The target is a bacterial DUF1905 domain-containing protein: MMNETNQTSFDAIIQKEGGFTFVRIPFSPREVWGAKPRYHVTGTINGVSVRGTLGALGQEYFLRLGAAWMRDSGIEIGAGINVQLSLEGPQENNIASDIAKALSGSKKAQIFFESLPTFYRKNFIRWIESAKREETRTKRINEMINLLEEGRRER

The starting antibody Fv, with heavy (HC) and light (LC) chains each numbered sequentially: VH: EVQLVQSGAEVKKPGSSVKVSCKASGGSFNKFAISWVRQAPGQGLEWMGGINLRFGTTNYAQKFQGRVTITADESTSTAYMELSSLRSEDTAVYYCARTESSELSVRSQFVSWGQGTLVTVSS VL: NFMLTQPHSVSESPGKTVTISCTRSSGSIKQSLVYWYQQRPGSAPTTVIYRNSERPSGVPDRFSGSIDSSSNSASLTISGLKTEDEADYYCQSSDFSLNTGVFGGGTKLTVL

Modelled complex:
């Protein structure tokens, strides 16, 4: 399935310590989604919908699972599970409407673009927005879409 | 679909090293993991280790810790596995395998495999 | 630090159903997800089941996977056996404490 390039997937185990049930995040959210004061995520655990804000302990992150969610999901503490997570919507995306429309016209490009660290997304946007002529801007947008469809994070 | 093509068969002497390459083509290199799995003649599959291509982080099976080095070169879309201090029991077919896109685990979920590279260690 | 134990071989007639077991030696089978690979002679492995019971695109629905907590095992079940199913089958699971992948010893399926 090719449509999850902007999504993170990993196998994990549901843990409990004290009164807290959680999943450890096995990657740096900063490296995946860029530096942010908070990481609001949405996704699934074994196909069951989940959303929340990642908690931090030192340089490690975790997703807390509430008692109601645990009860309703039927998933047991200690279970091996598959987690799929994305940032919940654009959080600091200030993308011009013509760029956003072009991305929405190619699901592959859109998914890959949304999976990129902020540095690479901003580099594409800055390059497009530096065009002085509308014709050049349109050409750069199309070129970005082609590069993204090839899985390239930069020119 | 990403295809994995490995380097050719090698014959090595005990005590030497081998470096096997695994070139990814037909797609994005930086969104999955590459793992190395070997299979001695007539034996089962044995996970050796892997590399997360997005971050360059590696994990190695304890049995191979200190002897195996897994690297990747994004500019050539190629992963490498180097096994040192070879012994006759290291004679095997060495496979690279990739995970689904966006999968960060190197340990499992292999959806595509290279053709295998036979490494023969003999005196 | 657990092992996955599979029967060395199983055989069954075309059209019948076979089940290949994969028993975990320590800790619960439920503590990590189980994957199944098929390897035909002379070929690289291919994935037939991931995450205990899911089928990749292109794998026939006669392949199924399950988990049994009471026997601490996973099972690969192949119904409507065909001669093309003759292969070696490996289960695999993760050891999160050692950050490693663990393969079962493999099962040779013969279709007679």
């Amino acid at each position: 399935m090719m449509n999850e390039t902007n999504q993170t997937s990993f196998d994990a185990i549901i843990q409990k310590e004290g009164g807290f049930t959680f999943v450890r995040i096995p990657f740096s959210p900063r490296e995946v989604w860029g530096a942010k004061p908070r990481y609001h995520v949405t996704g699934t655990i074994n196909g069951v919908s989940v959303r929340g804000t990642l908690g931090a302990l030192g340089q490690e992150y975790f997703l807390r699972l509430g008692a109601a969610w645990m009860r309703d999901s039927g998933i047991e503490i200690g279970a091996g599970i598959n987690v799929q997570l994305s940032l919940e919507g654009p959080q600091e995306n200030n993308i011009a409407s013509d760029i956003a429309k072009a991305l929405s016209g190619s699901k592959k490009a859109q998914i890959f673009f949304e999976s990129l660290p902020t540095f690479y997304r901003k580099n594409f946007i800055r390059w497009i927005e530096s065009a002085k002529r509308e014709e050049t801007r349109t050409k750069r947008i199309n070129e970005m879409i082609n590069l993204l469809e090839e899985g390239r994070r930069e020119r | 679909e990403v295809q994995l093509v490995q380097s050719g068969a090698e014959v090595k002497k005990p005590g030497s090293s081998v470096k096997v390459s695994c070139k990814a083509s037909g797609g994005s290199f930086n969104k999955f993991a590459i793992s190395w799995v070997r299979q001695a003649p007539g034996q089962g599959l044995e996970w050796m280790g892997g590399i997360n291509l997005r971050f360059g982080t590696t994990n190695y099976a304890q049995k191979f810790q200190g002897r195996v080095t897994i690297t990747a070169d994004e500019s050539t879309s190629t992963a490498y596995m180097e096994l040192s201090s070879l012994r006759s029991e290291d004679t095997a077919v060495y496979y690279c395998a990739r995970t689904e896109s966006s999968e960060l685990s190197v340990r499992s979920q292999f959806v595509s495999w290279g053709q295998g590279t036979l490494v023969t260690v003999s005196s | 630090n657990f092992m996955l134990t599979q029967p060395h071989s199983v055989s069954e007639s075309p059209g019948k159903t076979v089940t290949i077991s994969c028993t975990r030696s320590s800790g619960s089978i439920k503590q990590s997800l189980v994957y199944w690979y098929q390897q035909r002679p002379g070929s690289a492995p291919t994935t037939v089941i991931y995450r205990n019971s899911e089928r990749p695109s292109g794998v026939p629905d006669r392949f199924s996977g399950s988990i049994d907590s009471s026997s601490n095992s996973a099972s690969l079940t192949i119904s409507g056996l065909k001669t093309e199913d003759e292969a070696d089958y490996y289960c695999q699971s993760s050891d999160f404490s050692l950050n490693t992948g663990v393969f079962g010893g493999g099962t040779k399926l013969t279709v007679l």

All structures and binding changes here are computed predictions, not observations.

The first design substitutes LC S to G at position 32 and F to L at position 96. S32 grazes target G80, and F96 rests against target D11 and A12. The variant is likely to bind about as well as the running best, the starting design, which stays. Both new residues keep these contacts, suggesting that position 96 need not be aromatic.

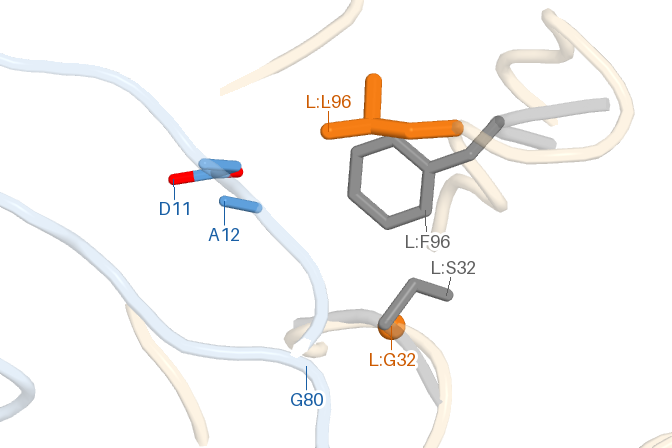
LC F96 to L and S32 to G near target D11, A12 and G80, with old side chains gray, new ones orange and the target blue. The close-ups each come from a single predicted structure, whose polar contacts are dashed; some don't hold up in repeat predictions, and the text doesn't count them.

Next come HC G to Q at position 27 and S to Y at 102, with LC L to N at 33 and R to I at 51. G27 has no steady contact, S102 hydrogen-bonds to the backbone of target Q7 and S9, L33 covers target G80 to N82, and R51 meets N82 too. With these installed, the binder is predicted to prove far inferior. No reliable binding arrangement emerges, perhaps because three contact residues change together.

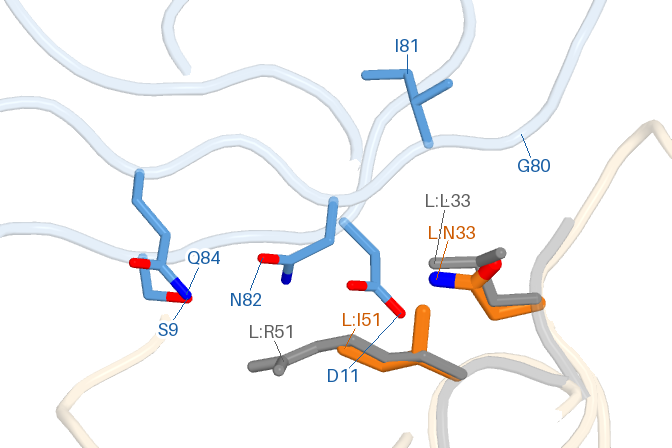
LC L33 to N and R51 to I, overlaid on the earlier pose near target G80 to N82.

Under evaluation now are HC R to H at position 54 and R to Y at 107, with LC Q to L at 31 and L to I at 33. R54 touches target V32, R107 brushes target D11, and Q31 skims target I13 and G78 to G80, beside the patch under L33. The result is a far looser predicted binder. Its placement is uncertain, so contacts cannot explain the loss.

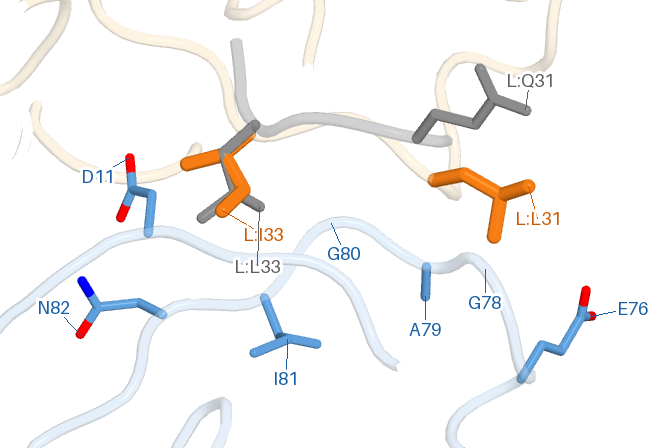
LC L33 to I and Q31 to L near target G78 to N82.

Consider HC S to D at position 28, F to N at 55 and S to Y at 102, with LC R to F at 51. S28 has no steady partner, F55 lies against target F27, E31 and V32, S102 holds the target backbone, and R51 meets target N82. Should these substitutions be made, recognition is expected to deteriorate sharply. The complex is unresolved, but polar asparagine plausibly covers the hydrophobic patch poorly.

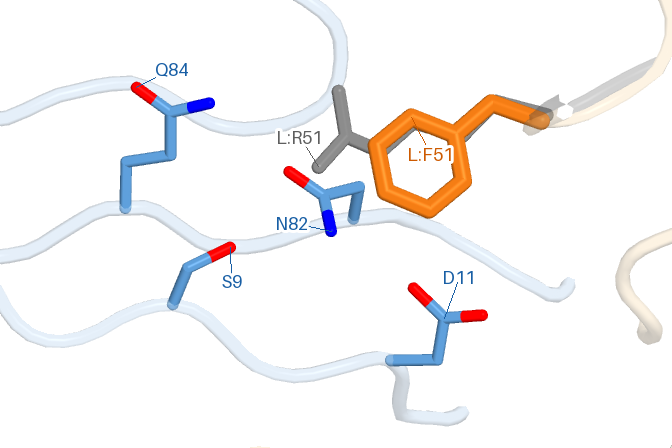
LC R51 to F, overlaid on the earlier pose near target N82 and Q84.

Another design pairs HC Q to K at position 109 with LC S to L at 32. Q109 hydrogen-bonds to target D11, and S32 grazes target G80. For predicted binding, the pair is detrimental. The new contacts are uncertain: lysine could attract the aspartate yet fit badly, or leucine could crowd the site.

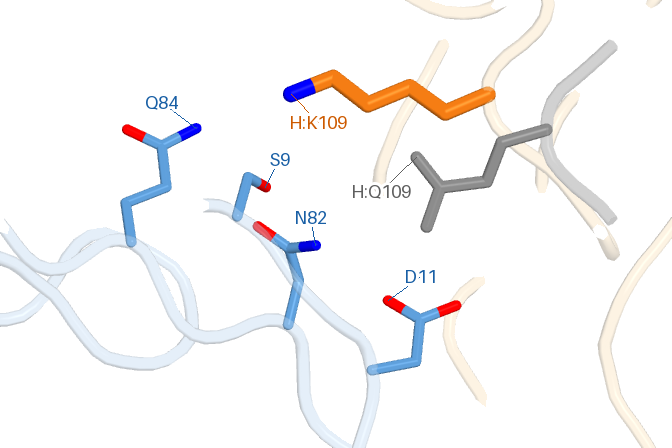
HC Q109 to K near target S9, D11 and N82.

Now take HC E to D at position 103 and LC R to Y at 51. E103 hydrogen-bonds to target S9, and R51 leans on target N82. This variant is likely to bind far less avidly than the running best. No dependable pose results. Aspartate keeps the charge but may lack reach, though the tyrosine could equally be responsible.

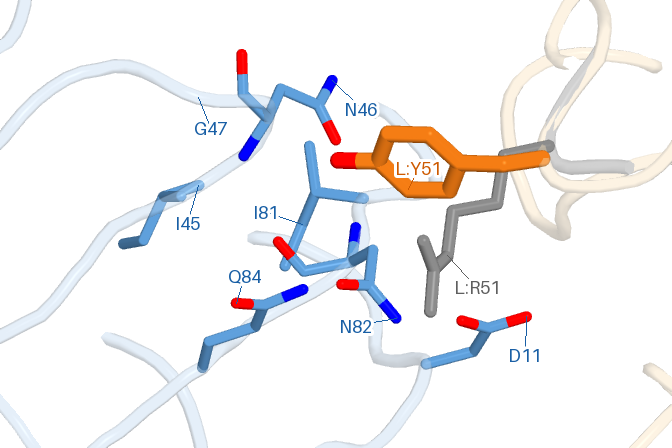
LC R51 to Y, overlaid on the earlier pose near target N46 and N82.

HC S to E at position 28, F to Y at 55 and S to L at 102 accompany LC L to H at 33. S28 lacks steady contacts, while F55, S102 and L33 engage the target around V32, S9 and I81, respectively. With these installed, the binder is expected to prove much inferior. Without a settled structure, no single cause can be assigned.

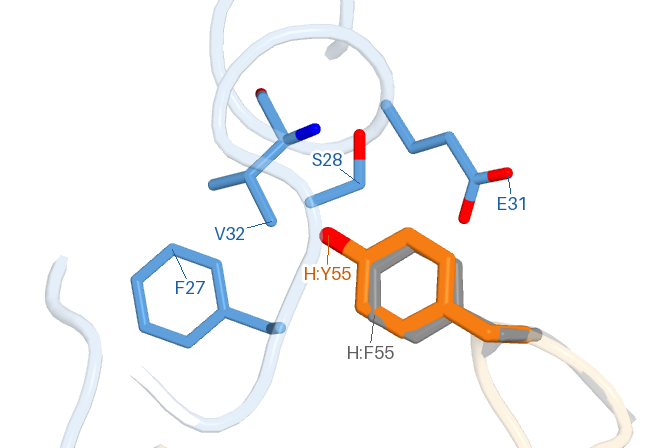
HC F55 to Y, overlaid on the earlier pose near target F27, E31 and V32.

We next evaluate HC N to Q at position 30, F to L at 55 and E to I at 103, with LC K to T at 30. HC N30 has no steady partner, F55 covers target F27 and V32, and E103 bonds to target S9. LC K30 forms a salt bridge with target E76 and a backbone hydrogen bond with target G80. Modelled binding is far looser. The pose is unclear, but the replacements can supply neither the salt bridge nor the side-chain bond of E103, which may matter.

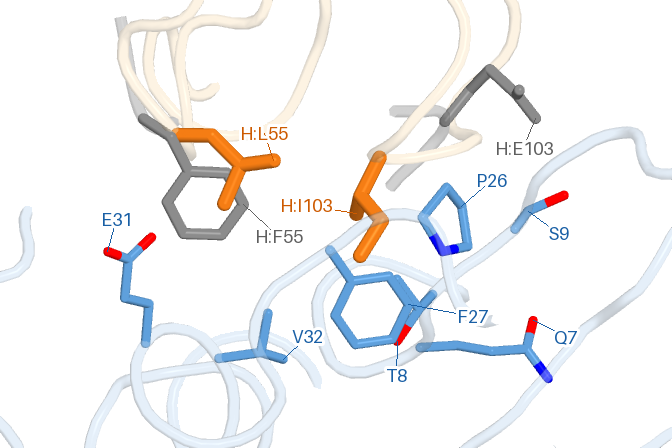
HC E103 to I and F55 to L, overlaid on the earlier pose near target S9, F27 and V32.

Consider HC S to L at position 28, E to L at 103 and S to R at 108, with LC Q to L at 31. S28 lacks steady contacts, E103 bonds to target S9, S108 brushes target D11, and Q31 skims the target around G80. Should these be made, predicted recognition deteriorates greatly. No firm pose emerges, and losing the polar group at 103 is one possible cause.

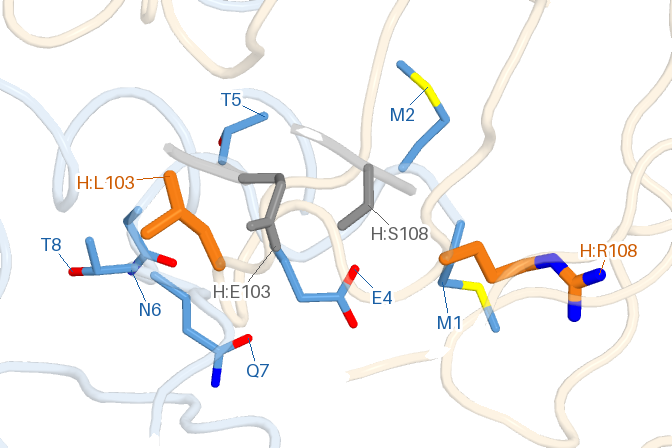
HC E103 to L and S108 to R, overlaid on the earlier pose near target E4 to T8.

HC F to Y at position 55 and E to Q at 103 now join LC K to G at 30 and S to T at 32. The old residues touch target V32, S9, E76 and, lightly, G80, respectively. For predicted binding, the set is strongly detrimental. Its contacts are undetermined, though glycine removes the salt bridge and may loosen the loop.

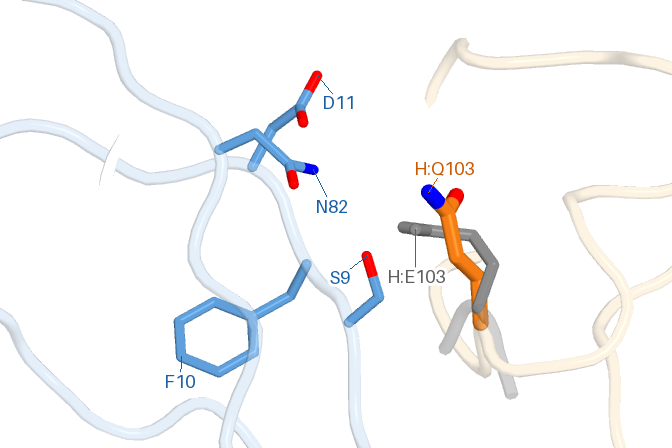
HC E103 to Q, overlaid on the earlier pose near target S9 to D11.

The next substitutions are all HC: S to G at position 28, N to Y at 30, R to L at 54 and R to K at 107. The first two sites lack steady contacts, R54 rests on target V32, and R107 brushes target D11. The variant is likely to bind much less avidly. It cannot be placed reliably, and the modest old contacts do not explain so large a loss.

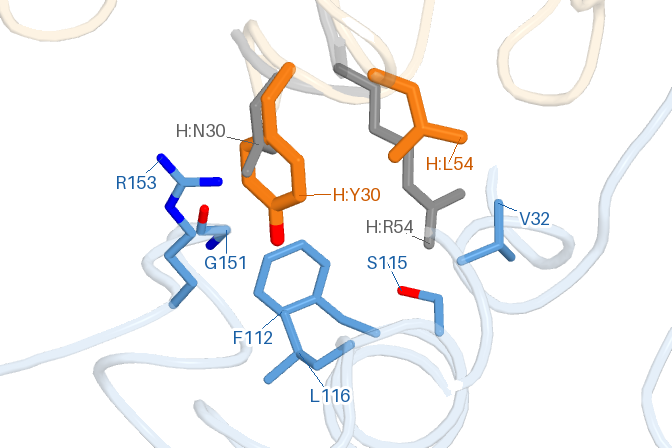
HC R54 to L and N30 to Y, overlaid on the earlier pose near target V32, F112 and L116.

Now take HC S to N at position 102 and L to V at 104. Both old residues pair with the backbone of target S9. S102 also bonds to that of target Q7, and L104 touches target T8 and F27. With these installed, the binder is predicted to prove far superior, and it becomes the running best.

Both bonds to target S9 persist, N102 lies against target Q7, and V104 against target F10 and F27. HC R54 gains a bond to the target Q7 backbone, while HC F55 trades target E31 for T8. Valine, being β-branched, favors an extended backbone and may steady the pairing with the target strand, but neither substitution is tested alone.

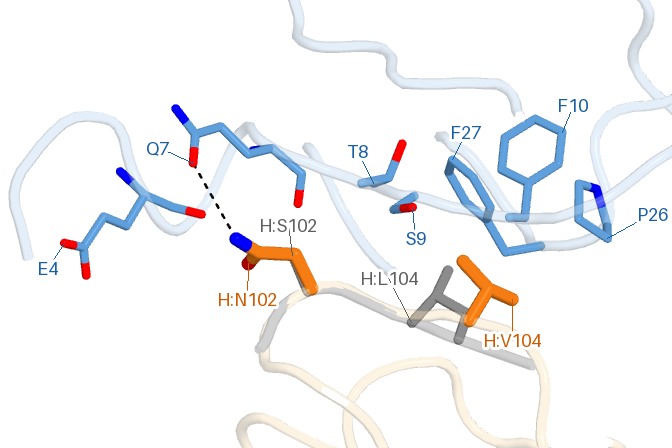
HC L104 to V and S102 to N near target Q7 to F10 and F27.

On this background we evaluate HC E to F at position 103 and LC F to V at 96. E103 bonds to target S9, and F96 spans target D11 to I13. The result is a far looser predicted binder than the running best. Its pose is uncertain, but phenylalanine cannot make the side-chain hydrogen bond, and valine may cover too little surface.

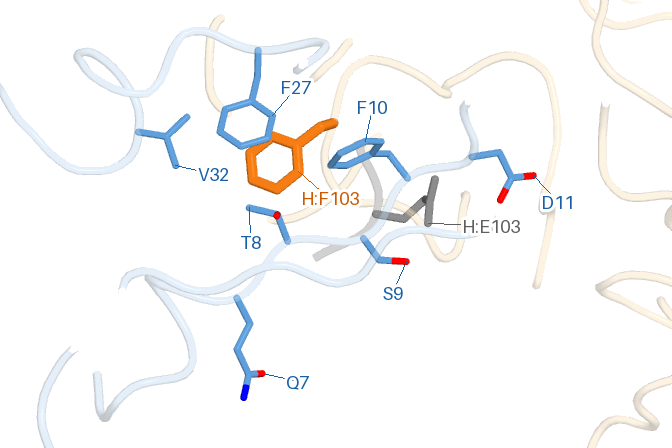
HC E103 to F, overlaid on the earlier pose near target T8, S9 and F27.

Next are HC E to N at position 103 and V to L at 104. Both old residues bond to target S9, and V104 touches target F10 and F27. Should these be made, recognition is expected to deteriorate sharply. No clear arrangement emerges. Restoring leucine may undo part of the earlier gain, or asparagine may be too short.

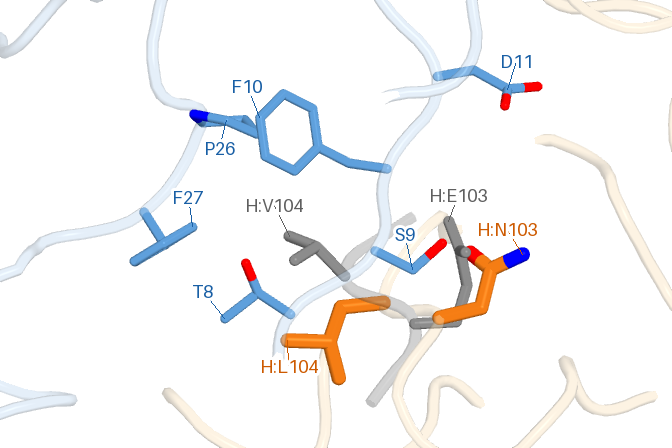
HC V104 to L and E103 to N, overlaid on the earlier pose near target S9, F10 and F27.

Another design combines HC F to Y at position 55, T to P at 99 and S to N at 105 with LC Q to S at 31. F55 touches target T8, F27 and V32, T99 and S105 lack steady contacts, and Q31 now shares a backbone bond with target G80. For predicted binding, the set is beneficial, and all four substitutions enter the running best.

Y55 lies against target E31 and V32 and hydrogen-bonds to the E31 backbone. P99 and N105 gain no steady partner, S31 only skims the target, and HC N102 and V104 lose their packing against target Q7 and F10. The new hydroxyl may help, and proline may stiffen the loop. Since Y55 also appears in two much poorer designs, any benefit seems to depend on its company.

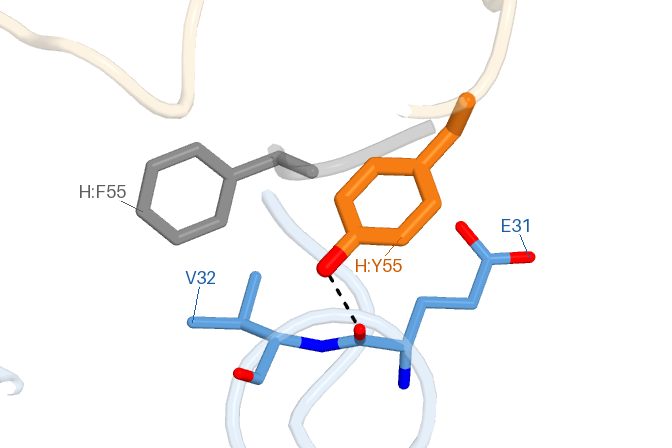
HC F55 to Y near target E31 and V32, with the old binder overlaid on the new pose.

Now consider HC R to I at position 54 and Y to F at 55. R54 only grazes target V32, while Y55 bonds to target E31. The variant is likely to bind far less avidly than the running best. I54 has no steady contact, F55 touches target F27, E31 and V32 without the hydrogen bond, and HC V104 regains target F10. The missing hydroxyl is a plausible cause, but every design replacing R54 fares badly too.

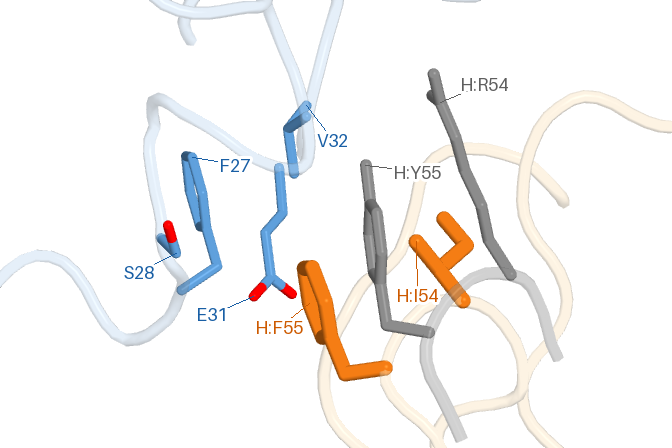
HC Y55 to F and R54 to I near target F27, E31 and V32.

HC V to F at position 104 accompanies LC S to N at 31, R to Y at 51 and F to H at 96. V104 now touches target P26, S31 skims the target around G80, R51 meets target N82, and F96 spans target D11 to I13. With these installed, the binder is predicted to prove far inferior. No trustworthy pose results, and crowding at 104 is only one possible reason.

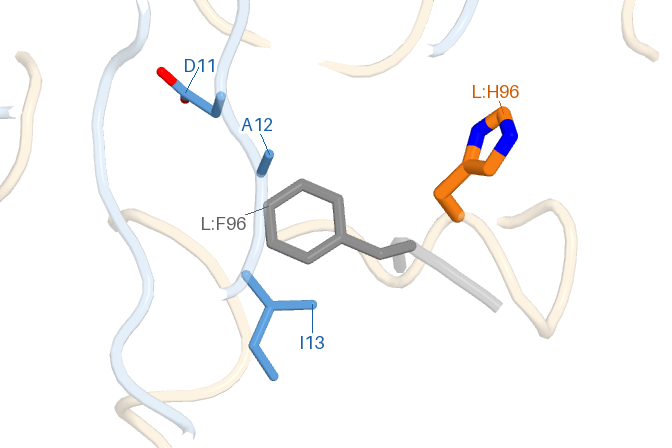
LC F96 to H, overlaid on the earlier pose near target D11 to I13.

The overall best carries HC Y55, P99, N102, V104 and N105 with LC S31, and is predicted to bind far better than the start: VH: EVQLVQSGAEVKKPGSSVKVSCKASGGSFNKFAISWVRQAPGQGLEWMGGINLRYGTTNYAQKFQGRVTITADESTSTAYMELSSLRSEDTAVYYCARPESNEVNVRSQFVSWGQGTLVTVSS VL: NFMLTQPHSVSESPGKTVTISCTRSSGSIKSSLVYWYQQRPGSAPTTVIYRNSERPSGVPDRFSGSIDSSSNSASLTISGLKTEDEADYYCQSSDFSLNTGVFGGGTKLTVL

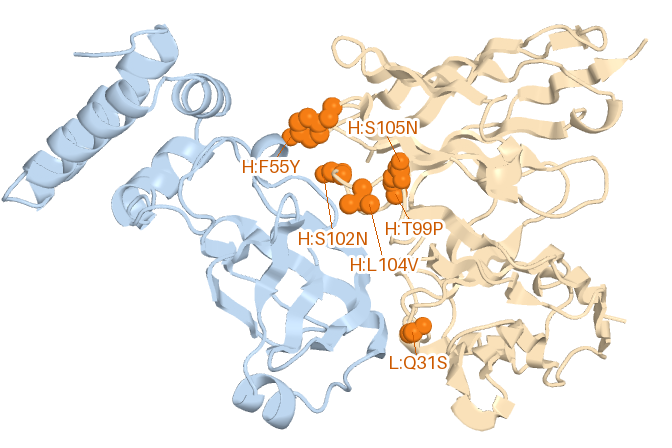
The final complex, with the target pale blue, the binder pale orange and substituted side chains as orange spheres.

The predictions favor an HC loop that follows the target strand from T8 to D11. In the confidently modelled final complex, HC S101 and R107 bond to the backbone of target S9 and D11, HC E103 lies against target T8, F27 and V32, and HC V104 meets target P26. Asparagine, glutamate and compact valine form the favored combination at HC 102 to 104. Nearby, HC F29 touches target E4, and the target helix at E31 and V32 appears to suit a hydrogen-bonding aromatic at HC 55, with R54 kept beside it.

On the LC, the predictions favor keeping positive K30 opposite target E76, hydrophobic L33 over target G80 to N82, the Y35 hydroxyl at target D11, long R51 against target N82, and phenylalanine or leucine at 96. They disfavor designs with tyrosine or leucine at HC 102, or replacements of HC R54, HC E103, or LC K30, L33 or R51. Because every design changes several residues, these cautions apply to combinations and do not establish any single residue's effect.